Scientist: The starting design is a nanobody against a bacterial type II toxin of the RelE/ParE family.

Target: MTGSMQIAFLETAQGELDGAIEYYNRERHSLGDEFLIEVLRALDRIAAFPEAWPQFSTRTRRCLLKRFPYGIIYQYSGNSILVIAVAHLHRKPDYWKRRHRV

Nanobody: QVQLAETGGGLVQPGGARTLSCAASESNSGLIFMGWYRQAPGKPRELVAEILPPDSIDYGDSLKGRFTISRDNAANTVNLQMNNLAPEDTALYYCNAMEIRWGIITFYWGQGTQVTVSS

This is the structural model for those sequences.
């Protein structure tokens, strides 16, 4: 049976993604592209197995990237995924909780 | 919106080979990812292979070395070459794809094509 699932980013999560890509591209040529590939691969896994990752808050789950100290924090409901944050693991833990609650 | 059509399934003898093909209904430049998952009866779905962007390929942990994914971007087609097939490869094989359009990421799944390896 055919199907689809939409993934959307909160504007701030999109900003975090873009910022991380820019940061890594400054660190080494094409490293930001490698970061983006890892994010897209993780989103594919989230779409395929939306409930397989540990809950991170009441309404979110977190999928950790392999090569980068980042997690994708998302909500899953029905046919869609909402990315709440692309969070660096060593920054203020919990800064994303305010977004989740709003 | 995007429709995925898998072909190439069927009955195969152990040690045999088969090529699966998946064609996307749209030839727009929005498709940046294509891949394959499979599900055997009574088992969870598992990754077989994916290609993202055209030169970034990942394979399922137990499938590396026997399966090869390739993509024809002009035809919006992805192929899965499967070699040395065994009964544990019996499954429904699903094509999937990712489209980015208007800032929205959409994942699509095909109906699947059955591959059956005689025991």
């Amino acid at each position: 049976m055919t199907g689809s699932m939409q993934i959307a980013f909160l504007e701030t999560a999109q900003g975090e993604l873009d910022g991380a890509i820019e940061y890594y591209n400054r660190e080494r040529h094409s490293l930001g592209d490698e970061f983006l590939i890892e994010v897209l691969r993780a989103l594919d896994r989230i779409a395929a197995f939306p409930e397989a990752w540990p809950q991170f808050s009441t309404r979110t789950r977190r999928c950790l990237l392999k090569r980068f100290p980042y997690g994708i924090i998302y909500q899953y409901s029905g046919n869609s995924i909402l990315v709440i944050a692309v969070a660096h693991l060593h920054r203020k833990p919990d800064y994303w909780k305010r977004r989740h609650r709003v | 919106q995007v429709q995925l059509a898998e072909t190439g399934g069927g009955l195969v003898q152990p040690g045999g080979a088969r090529t699966l093909s998946c064609a996307a209904s749209e030839s727009n430049s929005g498709l940046i990812f294509m891949g394959w998952y499979r599900q055997a009866p009574g088992k969870p779905r598992e990754l077989v292979a994916e290609i993202l962007p055209p030169d970034s390929i990942d394979y399922g942990d137990s499938l590396k070395g026997r399966f090869t994914i390739s993509r024809d971007n002009a035809a919006n087609t992805v192929n899965l070459q499967m070699n040395n097939l065994a009964p544990e490869d019996t499954a429904l094989y699903y094509c999937n794809a990712m489209e980015i359009r208007w800032g929205i990421i959409t994942f699509y799944w095909g109906q699947g094509t059955q591959v059956t390896v005689s025991s």

How does it sit?

Colleague: Its CDR3 pairs with a target strand, backbone to backbone, from Gly3 to Ile7. Its CDR2 and framework face a target helix bearing Leu40, Arg41, Asp44 and Arg45. Numbering runs sequentially along each chain, not by an antibody scheme. All structures and binding changes here are computed predictions, not measurements.

Scientist: True or false: p.Ser56Thr/p.Ile104Leu is predicted to outperform the starting design.

Colleague: True, and it becomes the baseline. In CDR2, Thr56 gives up serine's contact with target Ile37 and hydrogen bond to Arg41. In CDR3, Leu104 rests on target Gln6 as isoleucine did. Binder Phe33 gains contacts with the helix while others disappear, so the contacts offer no clear explanation.

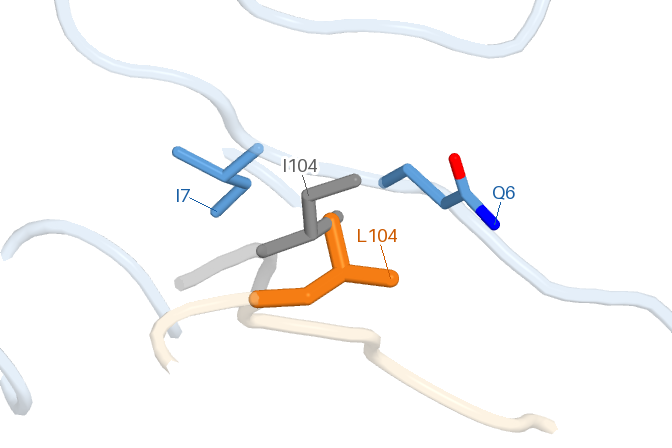
The p.Ile104Leu replacement beside target Gln6 and Ile7, with the old side chain gray, the new one orange and target residues blue. Only one of the repeated predictions is pictured each time, with dashes for its possible hydrogen bonds; only those that persist from model to model count as bonds in the text.

Scientist: What's p.Pro53Tyr/p.Phe107Tyr/p.Tyr108Met likely to do to binding?

Colleague: Likely nothing, so the baseline stays. In CDR2, Tyr53 loses proline's contact with target Ile37. In CDR3, Tyr107 keeps the backbone bond to target Met5 and adds a hydrogen bond to Asp44, but leaves Ile7 and Leu43. Met108 only grazes target Ser4, where tyrosine packed. The gains and losses may cancel.

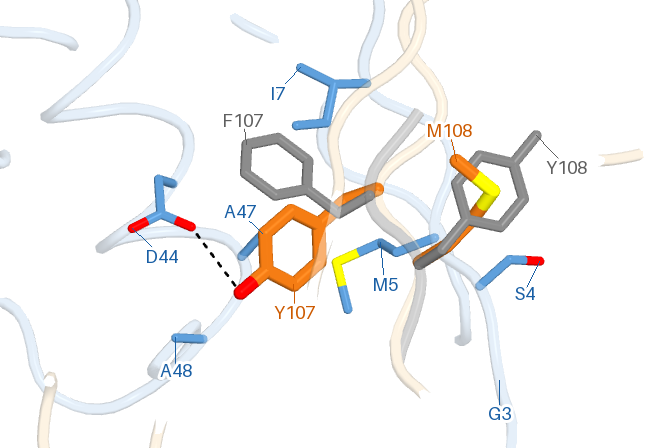
The p.Phe107Tyr/p.Tyr108Met replacements with target Ser4, Met5, Ile7 and Asp44.

Scientist: Is predicted binding preserved with p.Trp102Gly?

Colleague: Preserved and improved, making this the baseline. Neither side chain at this CDR3 position holds a steady contact with the target, so contacts don't explain it. Glycine might let the loop turn more easily, but that is conjecture.

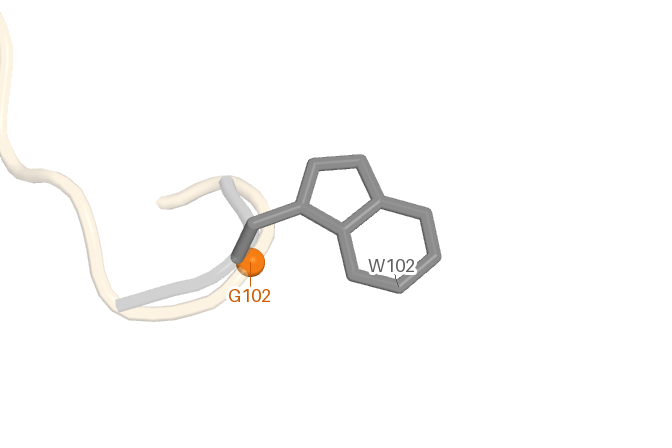
The p.Trp102Gly replacement, with no target residue near enough to draw.

Scientist: Tell me plainly whether p.Asn96His helps or harms predicted binding.

Colleague: It harms, and is dropped. At the base of CDR3, histidine hydrogen-bonds to target Asp44, which asparagine only brushes in this baseline. But binder Tyr37 loses its bond to target Arg45, and binder Pro53 and Met98 lose their helix contacts. The larger ring may unsettle its neighbors.

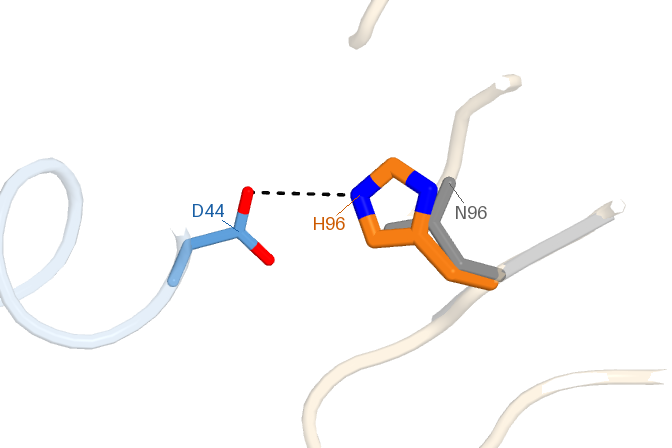
The p.Asn96His replacement beside target Asp44.

Scientist: Would p.Leu52Ile/p.Thr106Ile/p.Phe107Leu be expected to bind less or more avidly than the baseline?

Colleague: About equally, so we keep the baseline. In CDR2, Ile52 stays against target Arg41 and reaches Ile37. In CDR3, Ile106 skims the strand as threonine did, while Leu107 retains phenylalanine's contacts and adds target Ile7. Positions 52 and 107 remain hydrophobic, which probably explains the tolerance.

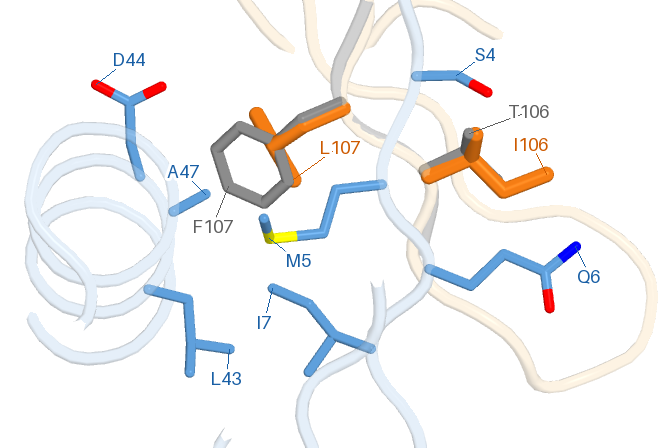
The p.Phe107Leu/p.Thr106Ile replacements with target Met5, Gln6, Ile7, Asp44 and Ala47.

Scientist: True or false: p.Leu52Pro/p.Phe107Glu would outperform the baseline in predicted binding.

Colleague: False, it would fall far short. Pro52 hardly reaches target Arg41, where leucine packed. Glu107 keeps the backbone bond to target Met5 but brings a negative charge close to Asp44. Repulsion there, or proline distorting CDR2, could be responsible.

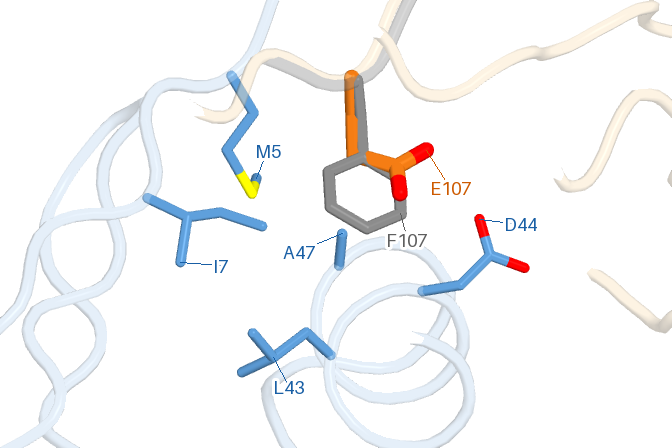
The p.Phe107Glu replacement among target Met5, Ile7, Leu43, Asp44 and Ala47.

Scientist: What's p.Leu52Gln/p.Ile105Gln likely to do to binding?

Colleague: Likely diminish it greatly. Gln52 makes only glancing contact with target Ile37 and Arg41. In CDR3, Gln105 keeps the backbone bond to target Ile7 but loses isoleucine's packing against it. Both replacements put a polar amide in place of a hydrocarbon, which suggests that at least one site needs nonpolar contact.

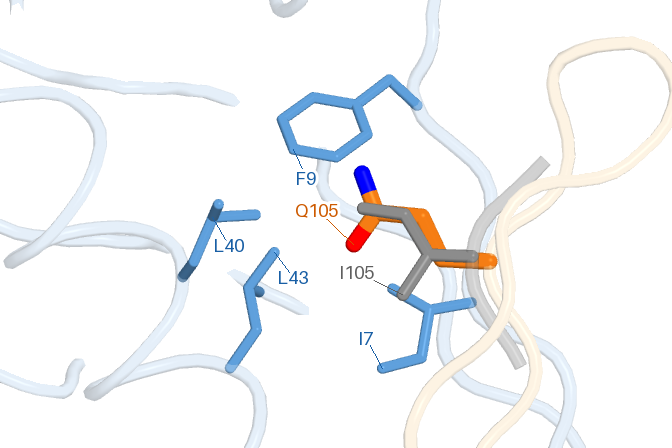
The p.Ile105Gln replacement near target Ile7, Phe9, Leu40 and Leu43.

Scientist: Is predicted binding preserved with p.Ile32Tyr/p.Ile100Leu/p.Thr106Asn?

Colleague: No, it's reduced, and the baseline stands. In CDR1, Tyr32 settles against target Leu40, which isoleucine scarcely met. In CDR3, Leu100 maintains contact with that same leucine, and Asn106 gains a hydrogen bond to target Gln6. Binder Pro53 leaves target Ile37, but the contacts don't really account for the decline.

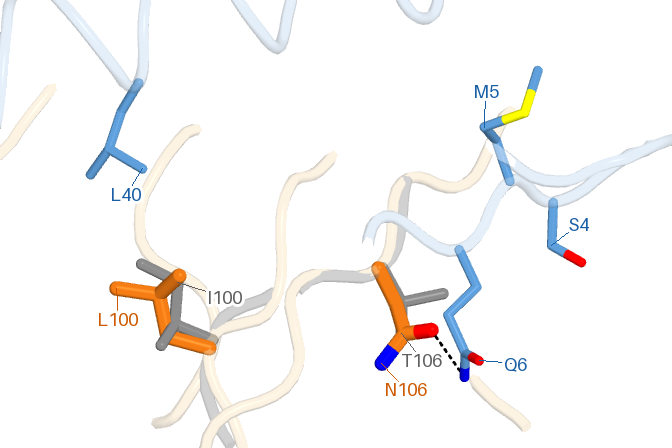
The p.Thr106Asn/p.Ile100Leu replacements with target Ser4, Met5, Gln6 and Leu40.

Scientist: Plainly, does p.Glu50Tyr help or harm in the predictions?

Colleague: It harms badly, and no reliable bound arrangement emerges. Glu50, in CDR2, forms a salt bridge with target Arg45 despite lying near the like-charged Asp44. Tyrosine removes the charge and adds bulk. Since this is a lone replacement, I infer that the acid, its smaller size or both matter here.

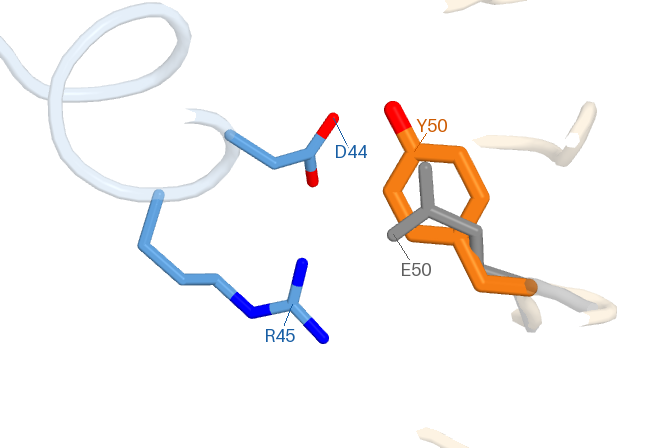
The p.Glu50Tyr variant laid onto the earlier design's pose, beside target Asp44 and Arg45.

Scientist: Should we expect p.Tyr108Ile to bind less or more avidly?

Colleague: Equally avidly, near enough, so it isn't kept. Tyrosine lies against target Ser4, whereas isoleucine just brushes Gly3 and Ser4. Together with the earlier methionine, this suggests the ring contributes little.

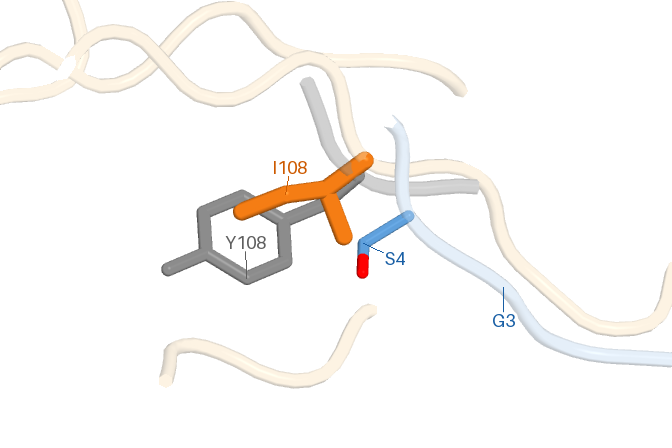
The p.Tyr108Ile replacement beside target Gly3 and Ser4.

Scientist: True or false: p.Phe33Trp/p.Asp58His/p.Phe107Pro is predicted to beat the baseline.

Colleague: False, it does far worse, with no dependable placement on the target. In the baseline, CDR1's Phe33 lies on target Leu40, Arg41 and Asp44, and CDR2's Asp58 forms salt bridges with both helix arginines. Tryptophan may crowd the helix, histidine removes the negative charge, and Pro107 lacks the backbone NH used in strand pairing. Any of these could contribute.

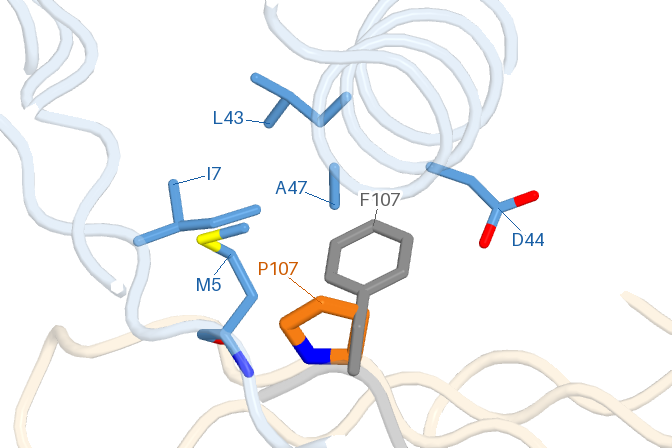
The p.Phe107Pro replacement with target Met5, Ile7, Leu43, Asp44 and Ala47.

Scientist: What's p.Thr56Glu/p.Ile100Met/p.Phe107Met likely to do?

Colleague: Likely nothing to binding, leaving the baseline as it is. Glu56 forms a salt bridge with target Arg41, which threonine hardly touched, but also approaches Glu38, so attraction and repulsion may offset. Met100 preserves contact with target Leu40, and Met107 with Met5, Asp44 and Ala47. Flexible hydrophobic chains seem acceptable at both sites.

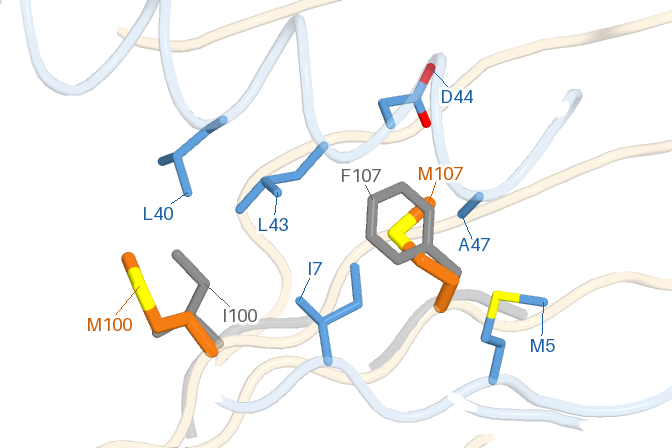
The p.Phe107Met/p.Ile100Met replacements with target Met5, Leu40, Asp44 and Ala47.

Scientist: Is predicted binding preserved with p.Asn28Ile/p.Met98Leu/p.Ile105Tyr?

Colleague: Preserved and improved, and all three enter the baseline. Position 28, in CDR1, has no stable target contact either way. Leu98, in CDR3, keeps target Leu40 but leaves Asp44. Tyr105 retains the backbone bond to target Ile7, and its ring reaches Phe9, Leu40 and Leu43, where isoleucine packed only on Ile7. Covering that hydrophobic patch between strand and helix is a plausible cause, though the replacements come together and binder Glu50 also regains a salt bridge to target Arg41.

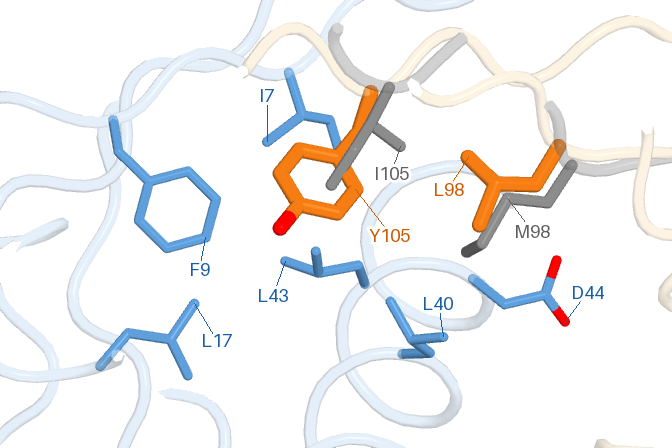
The p.Ile105Tyr/p.Met98Leu replacements with target Ile7, Phe9, Leu40, Leu43 and Asp44.

Scientist: Tell me whether p.Leu104Phe/p.Tyr105Arg is expected to help or harm binding.

Colleague: It harms, by a lot. Phe104 only skims target Gln6, where leucine lay against Gln6 and Ala8. Arg105 keeps the backbone bond and the Phe9 contact, and hydrogen-bonds to target Gln14, but abandons Leu40 and Leu43. As with glutamine, a polar side chain seems a poor match for this patch, although Phe104 may share the blame.

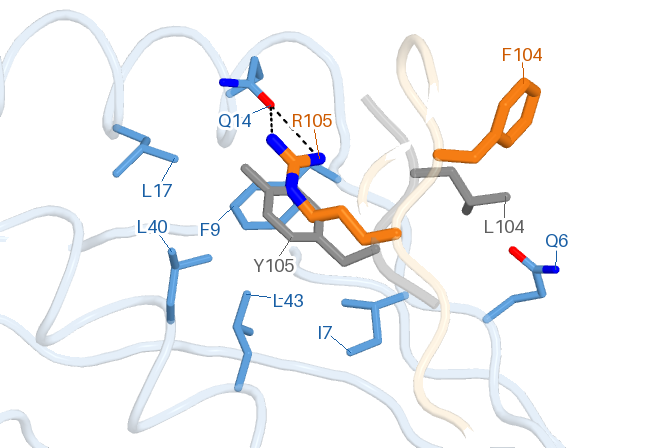
The p.Tyr105Arg/p.Leu104Phe replacements with target Gln6, Phe9, Gln14, Leu40 and Leu43.

Scientist: May I ask whether p.Thr56Ser is predicted to bind less or more avidly than the baseline?

Colleague: About equally, so threonine stays. Serine recovers the contact with target Ile37 and the hydrogen bond to Arg41, both absent with threonine, to no evident benefit. That hints that the first design's gain came from Leu104, though the surrounding sequence now differs.

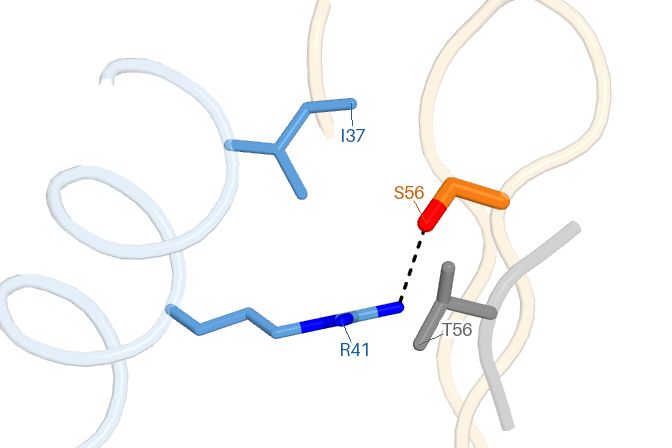
The p.Thr56Ser replacement beside target Ile37 and Arg41.

Scientist: True or false: p.Asn96Gly/p.Phe107His would outperform the baseline in the predictions.

Colleague: False, it would underperform severely. Gly96 loses the hydrogen bond that asparagine now makes to target Asp44. His107 bonds to that aspartate and keeps its backbone pairing, but loses phenylalanine's contacts with target Ile7 and Leu43. Tyr107 made a similar trade in a design that tied, so those lost contacts alone probably aren't the explanation. Histidine's greater polarity or the missing asparagine may be.

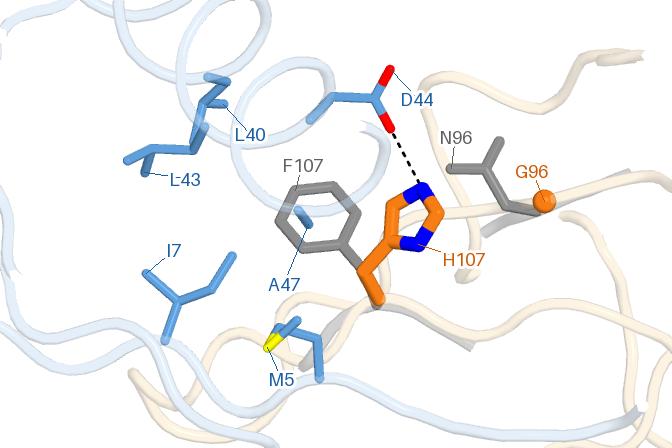
The p.Phe107His/p.Asn96Gly replacements with target Met5, Ile7, Leu43, Asp44 and Ala47.

Scientist: Which design comes out best overall?

Colleague: The one carrying p.Asn28Ile/p.Ser56Thr/p.Met98Leu/p.Trp102Gly/p.Ile104Leu/p.Ile105Tyr. It is predicted to bind far better than the start, with a confidently modelled interface.

Final sequence: QVQLAETGGGLVQPGGARTLSCAASESISGLIFMGWYRQAPGKPRELVAEILPPDTIDYGDSLKGRFTISRDNAANTVNLQMNNLAPEDTALYYCNALEIRGGLYTFYWGQGTQVTVSS

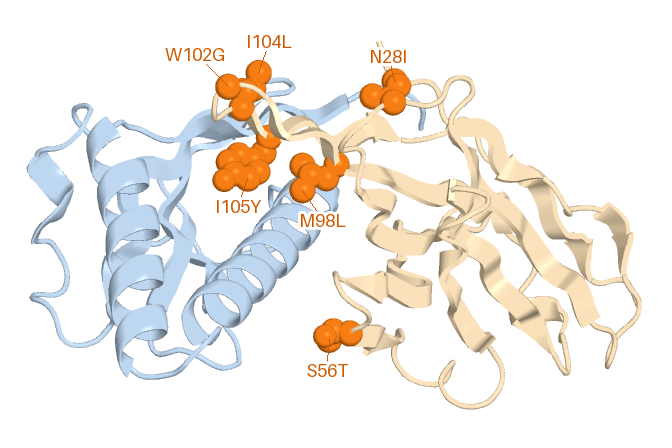
The whole final complex, with the target pale blue, the binder pale orange and side chains that differ from the start as orange spheres.

Scientist: So what does this target want from a binder?

Colleague: The predictions favor a CDR3 that pairs with target Gly3, Met5 and Ile7 through the backbone of binder positions 109, 107 and 105, with hydrophobic side chains between the target's strand and helix. That means tyrosine at 105 and phenylalanine at 107, where leucine, methionine or tyrosine also appear tolerable. They favor leucine at 104 and a small glycine at 102, away from the interface.

Along the helix, they favor acidic binder residues at 50 and 58 facing target Arg41 and Arg45, leucine or isoleucine at 52, and binder Tyr37 and Asn96 bonding to target Asp44. Binder positions 56 and 108 look forgiving.

Avoid tyrosine at 50 and histidine at 96. On the weaker evidence of combined replacements, also avoid proline or glutamine at 52, glycine at 96, glutamine or arginine at 105, and glutamate, histidine or proline at 107. An extra hydrogen bond or salt bridge is not enough to promise better predicted binding.